# Designing a minibinder against an OB-fold nucleic acid binding domain-containing protein from Paracoccaceae

Target sequence: MKKAILTSLSLAFPGMAFANLTIADLQPETQVTISGIVDRITDEDTFVLRDDSGEVEIYLGPNLVPVAVGSAVTVSGIVDDGLKLEIYAQSLETSEGETFTFQHDYN

Starting binder: QSKKEKEIEVIKQLAEKLGLNVEEYITKKGVPRVRAYKVSESGGPALKVPVQPLNPDDRYILLIYDPSKDYKVVTVKDVDEAVREVREALQ

Modelled complex:
Amino acid sequence: MKKAILTSLSLAFPGMAFANLTIADLQPETQVTISGIVDRITDEDTFVLRDDSGEVEIYLGPNLVPVAVGSAVTVSGIVDDGLKLEIYAQSLETSEGETFTFQHDYN
Amino acid sequence: QSKKEKEIEVIKQLAEKLGLNVEEYITKKGVPRVRAYKVSESGGPALKVPVQPLNPDDRYILLIYDPSKDYKVVTVKDVDEAVREVREALQ
């Protein structure tokens, strides 16, 4: 039963800096969950997320940005490999608790 | 009615009720889409308004873009609210 792993998080969280990843800590081709402020919207489907350590572009696939500039959000997704890191967001949660999910298929 | 059909219906209603045009375009990421738009004439406002339905309810996201004012993101429950929000942006 390897799910215990996960509990490693529910039970074995203490002191793990990775639970609070910053933008500067992002690594390509990893699944991440990070928080920050919507700094600016750069296209209908793309915004820049900023925290104290830096900024990163968030791509929502064929989905419109659902939050305003200045919103505090938590983004989960996969860091894309490129000259400039970009997150392909799978979900976004607002500070009010609303959750948006994004598919990155070409429907 | 599919999401794309709901999206296009709202865009057509915006165009009809507010005198906007409808255009097909390609996003920077290569995704084909449709939106309502108006070009600036005689110093008047220019707008681009893509629309997307939200799941699982009947709400919609509008991304109202005016180059002089930046993006405004609104969530509306129906076409009447969508028209109201876009009409306000045209003033």

All structures and binding effects described here are computed predictions, not experimental measurements.

## The binder's strands and loops

The first mutant combines the binder substitutions R33->Y, Q52->M and L54->Q, and is strongly disfavored by the calculation. No reliable complex emerges. Originally, R33 forms a salt bridge with target E44, R33 and Q52 hydrogen-bond to the target backbone, and L54 rests against target F100. Losing that charge and those polar bonds may be costly.

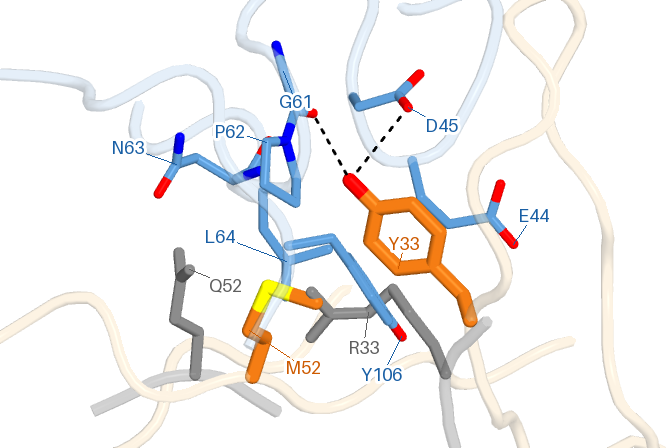
R33->Y and Q52->M near target E44, P62 and L64, with old side chains gray, new ones orange and target residues blue. In every panel, a dashed line is a polar contact in that particular model; the description keeps to bonds found in a majority of the models.

Y25->L, K29->F, L54->W and R59->Y together give a large predicted loss, again without a dependable placement. The starting Y25, K29 and R59 pair with target E44, E86 and E98, respectively, and uncharged, largely hydrophobic replacements are probably poor partners for these carboxylates.

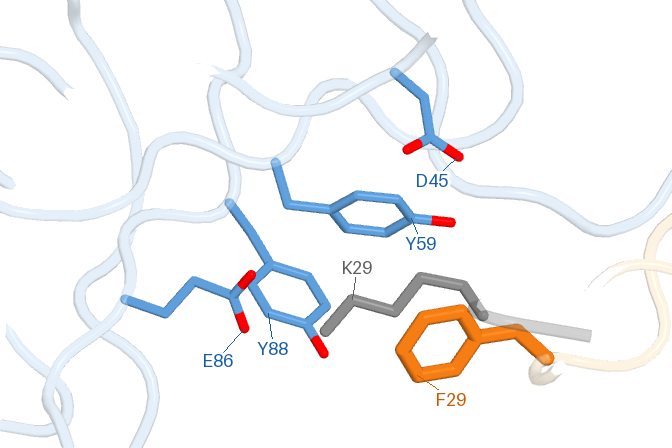
K29->F near target Y59 and E86, with the mutant superimposed on the earlier design's pose.

With K29->R, P45->I, P50->V and Y71->W, the binder comes out ahead in the prediction. Arginine's broad charged group bridges target E57 as well as E86, while W71 extends the packing on target I41 and D43 to E44. V50 keeps proline's contacts, and I45 has no steady partner. The wider contacts may outweigh the loss of R33's salt bridge, and all four substitutions are carried forward.

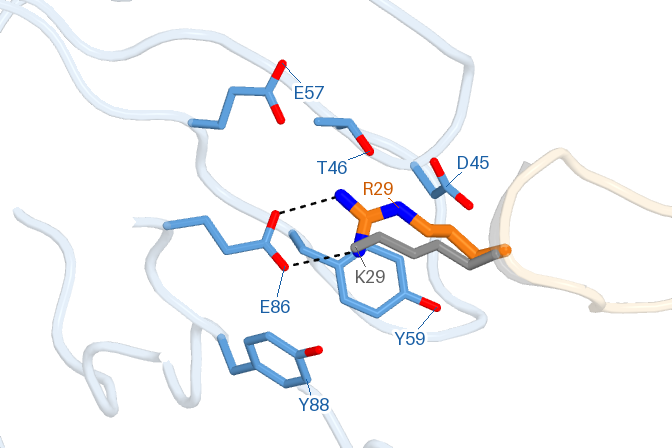
K29->R beside target E57, Y59 and E86.

A mutant carrying K3->R, R29->K, R59->I and W71->L is far inferior by the score to this new best design so far. Its position on the target is uncertain. Isoleucine cannot reproduce R59's salt bridge to target E98, and leucine offers less surface than W71, so either could contribute.

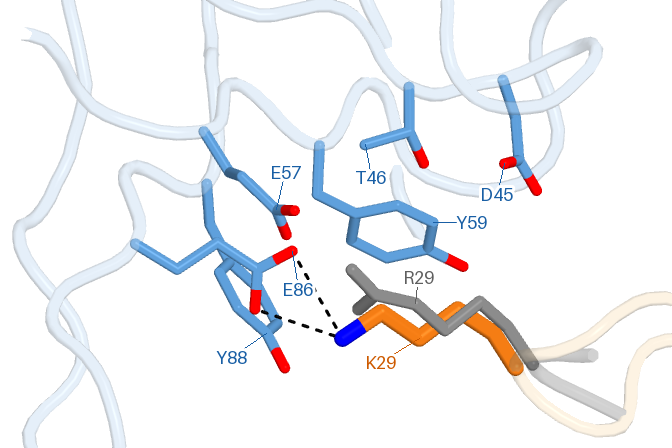
R29->K near target E57, Y59 and E86.

## The binder's first helix and the target's acidic loop

V10->A, T27->N and V31->T yield a predicted gain. Where T27 only grazed target E44 and D45, the amide of N27 hydrogen-bonds to both. T31 leaves target P62 but stays against Y106, and A10 makes no steady contact. Binder S2, K3 and K4 also gain contacts with target N107, N63 and Y106, respectively. Either set of new interactions could explain the gain, and this becomes the best design so far.

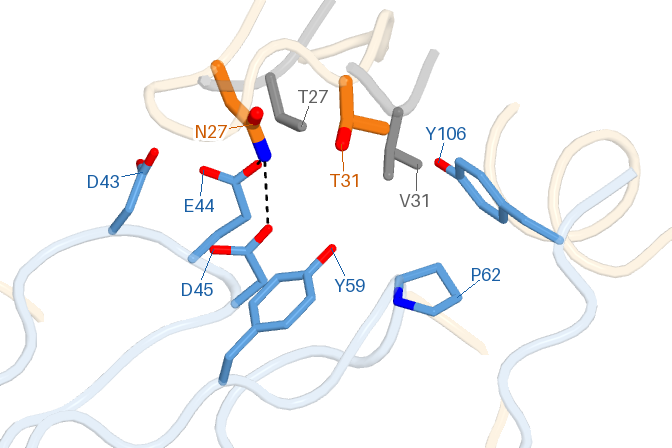
V31->T and T27->N near target E44, D45, P62 and Y106.

The combination K4->Y, R29->G, R33->I and L54->M falls far behind in the prediction. No convincing pose is found. Glycine and isoleucine remove the charges facing target E57, E86 and E44, the last now paired with R33 again, which plausibly weakens recognition of this acidic surface.

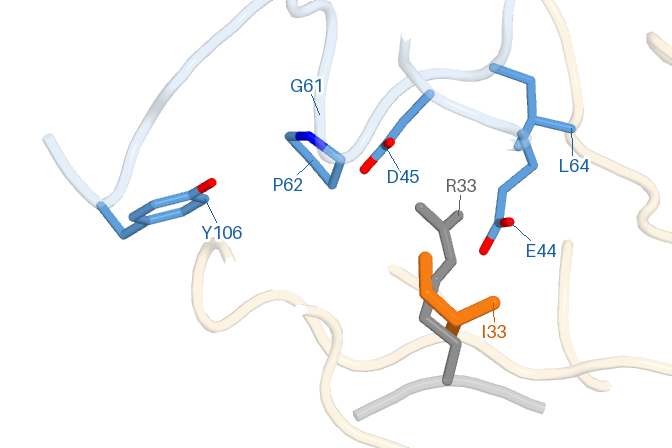
R33->I near target E44, P62 and Y106.

E7->L, R29->K and Q52->E are expected to reduce affinity sharply. K29 preserves both salt bridges, but L7 loses glutamate's hydrogen bond and packing with target Y106, and binder S2 and K4 release the target's tail. E52 gives up the bond to the backbone of target P62, consistent with replacing a donor amide by a carboxylate.

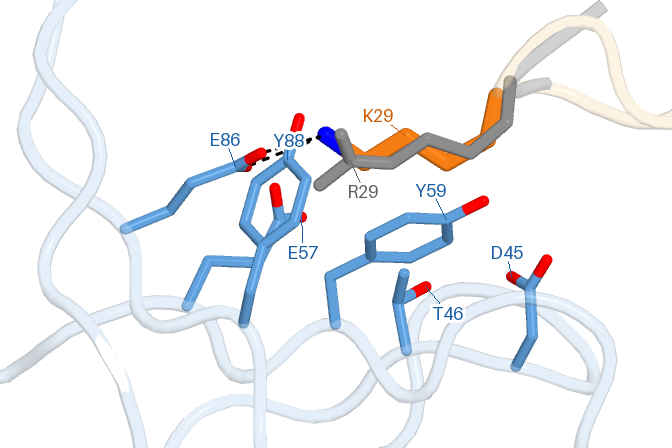
R29->K beside target E57, Y59 and E86.

For S2->T, R29->K, L63->Q and W71->Y, the calculation shows essentially no change, and the best design so far is retained. T2 and K29 keep their predecessors' contacts. Y71 no longer reaches target E44, while Q63 still packs on target E44 and L64 and adds backbone hydrogen bonds to E44 and V65. Lysine at 29 and tyrosine at 71 thus appear tolerable, although compensation is possible.

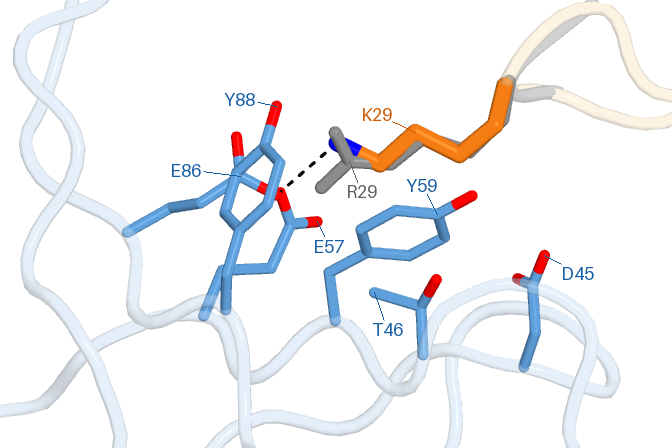
R29->K with target E57, E86 and Y88.

## The binder's second strand and neighboring positions

A large predicted loss follows P32->G, R33->D, I61->V and D70->T. D33 puts a negative charge beside target E44, likely turning attraction into repulsion. The shorter V61 no longer reaches target P66, G32 and T70 shed only marginal contacts, and binder S2 and K4 detach from the target's tail.

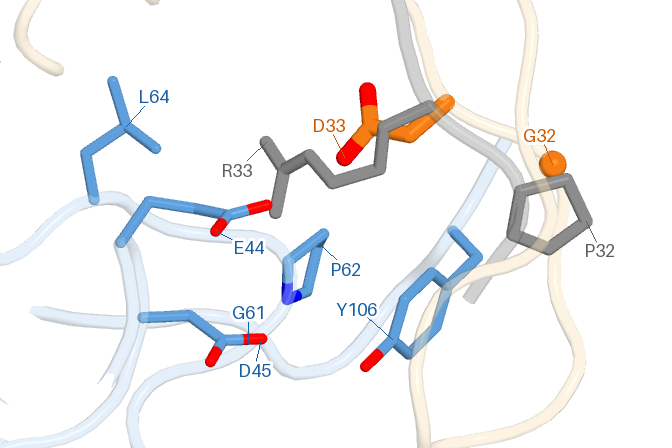
R33->D and P32->G near target E44 and Y106.

The mutant with K4->R, Y25->S and R33->W is also far inferior by the score. W33 lies across target E44, D45 and P62 through L64, but lacks arginine's salt bridge and hydrogen bonds. S25 loses the bond to target E44, and R4 merely brushes target Y106. Broader packing does not seem to offset these polar losses.

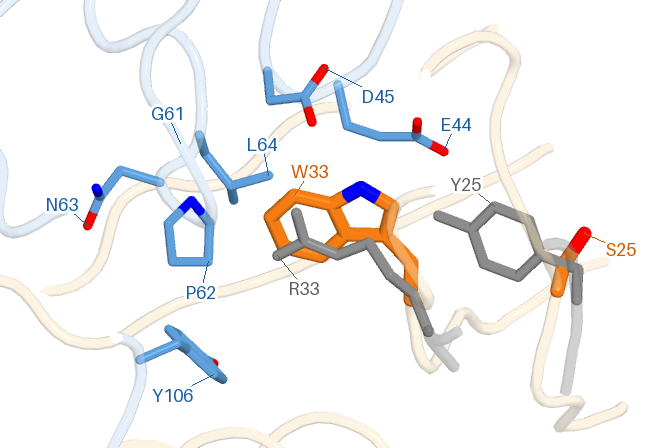
R33->W and Y25->S near target E44, D45, P62 and L64.

R29->V, Q52->E, I61->V and V73->A leave the binder well behind in the prediction. V29 still touches target Y59 but cannot pair with E57 or E86, and E52 makes no backbone hydrogen bonds. V61 loses target L64, while A73 trades target P66, V67 and A68 for V65. New salt bridges from binder K28 to target D43 and D45 apparently cannot compensate.

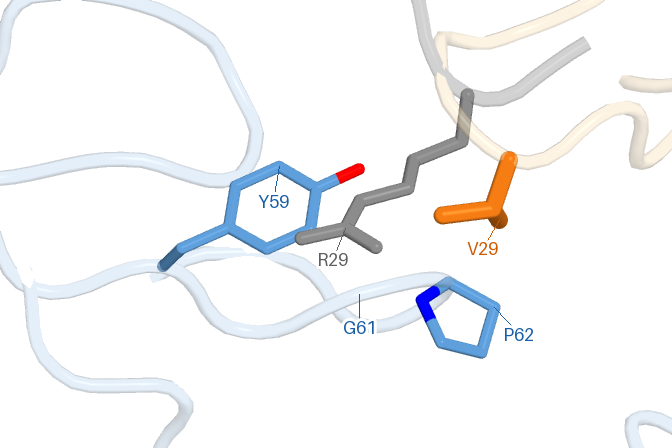
R29->V near target Y59 and P62, with the old binder superimposed on the new pose.

The calculation heavily disfavors K28->N, R33->W and V73->F. F73 retains valine's partners, whereas N28 loses lysine's bond to the backbone of target T42 and its packing on D43. W33 again exchanges polar bonds for packing and leaves target Y106, strengthening the suspicion that tryptophan is unsuited here.

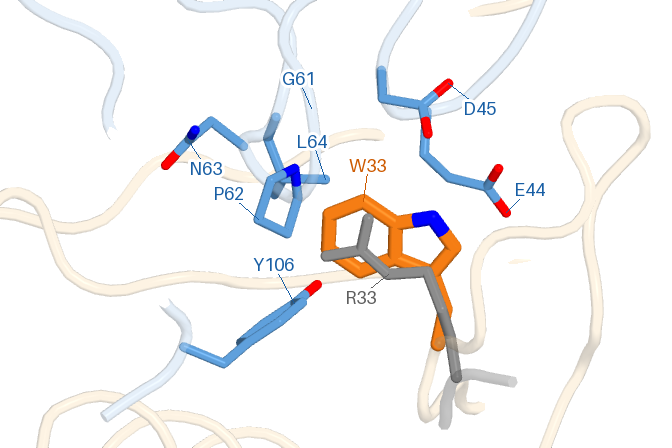
R33->W beside target E44, P62, N63 and L64.

Combining R29->Y, P32->R, R59->H and L63->G produces a large predicted loss. The model cannot place this binder with confidence. Removing the arginines that pair with target E57, E86 and E98 may be responsible, as may deleting the leucine side chain that covers target E44 and L64.

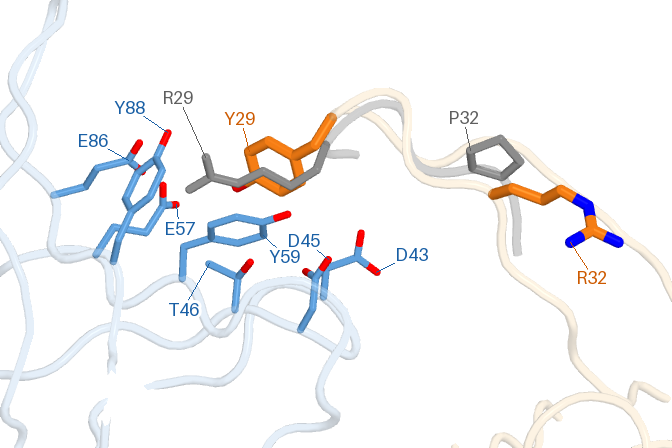
R29->Y and P32->R near target E57, Y59 and E86, with the mutant superimposed on the earlier design's pose.

## Around the target's tail

K4->M, Y25->W and T31->I are expected to reduce affinity substantially. W25 loses tyrosine's hydrogen bond to target E44. M4 and I31 both leave target Y106, with I31 settling on P62 instead, and binder E7 lets go of Y106 too. Disengagement of the tail is a plausible cause.

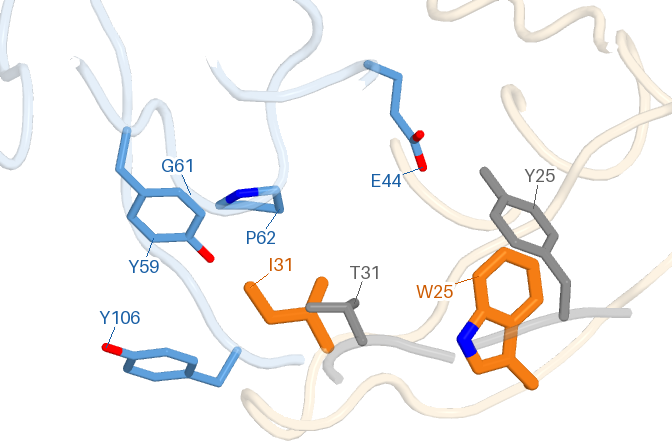
T31->I and Y25->W near target E44, P62 and Y106.

With N27->Q, P32->L, R33->Y and L63->F, the design is strongly disfavored by the calculation. It has no trustworthy pose, so any explanation is tentative. N27, R33 and L63 all contact target E44, and enlarging two while neutralizing the arginine may disturb this crowded site.

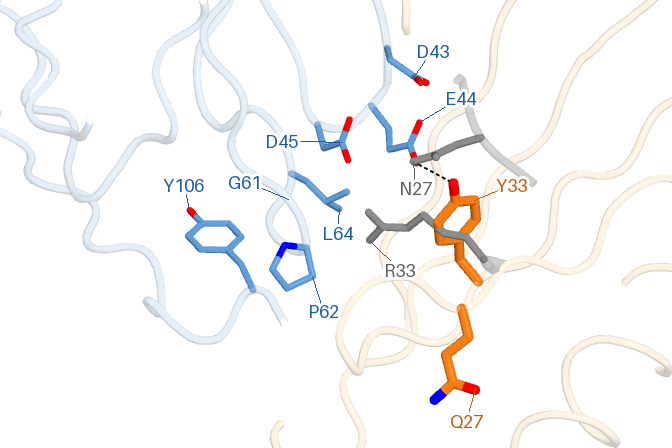
R33->Y and N27->Q near target E44, D45 and P62.

K3->Y, E7->V, R29->K and W71->Y come out far behind in the prediction. Y3 packs on target Y106 and N107 but loses the hydrogen bond to N63, and V7 abandons Y106. K29 misses target E57, and Y71 misses E44. Since K29 and Y71 also occur in the mutant that scores about level, suspicion falls mainly on the helix substitutions.

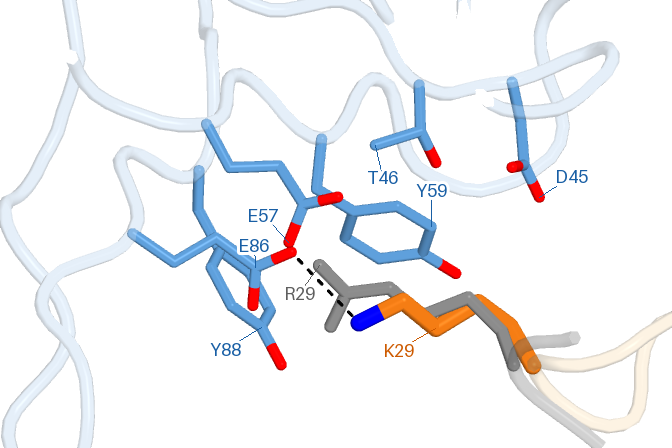
R29->K near target E57, Y59 and E86.

## What the target wants from a binder

The best design overall carries V10->A, T27->N, K29->R, V31->T, P45->I, P50->V and Y71->W. It is far superior to the start by the score, and its interface is modelled with confidence.

Final binder: QSKKEKEIEAIKQLAEKLGLNVEEYINKRGTPRVRAYKVSESGGIALKVVVQPLNPDDRYILLIYDPSKDWKVVTVKDVDEAVREVREALQ

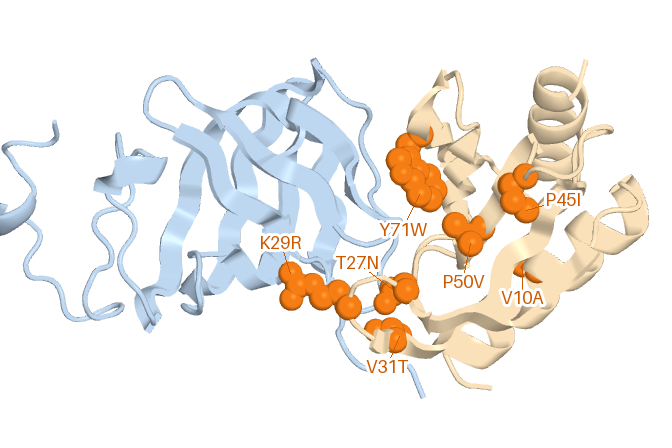
The final complex, with the target pale blue, the binder pale orange and side chains that differ from the start as orange spheres.

Because substitutions always come in groups, individual preferences remain inferences. The predictions favor positive charges opposite the target's glutamates: binder R33 at E44, R59 at E98, and arginine, or possibly lysine, at position 29 for E57 and E86. They also favor hydrogen-bond donors, with binder Y25 and N27 at the target's acidic loop and Q52 at the backbone of target P62 and L64.

For packing, the preferred arrangement places binder V50, I61 and V73 along target L64 through A68, L54 against F100, and an aromatic residue at 71 over I41 and D43. Binder position 63 appears to accept leucine or glutamine. Binder K3, K4, E7 and T31 hold target Y106, with S2 against N107.

The predictions argue against acidic or hydrophobic replacements for binder R33, glutamate at 52, uncharged residues at 29 or 59, and hydrophobic substitutions in the helix that loosen the hold on the target's tail.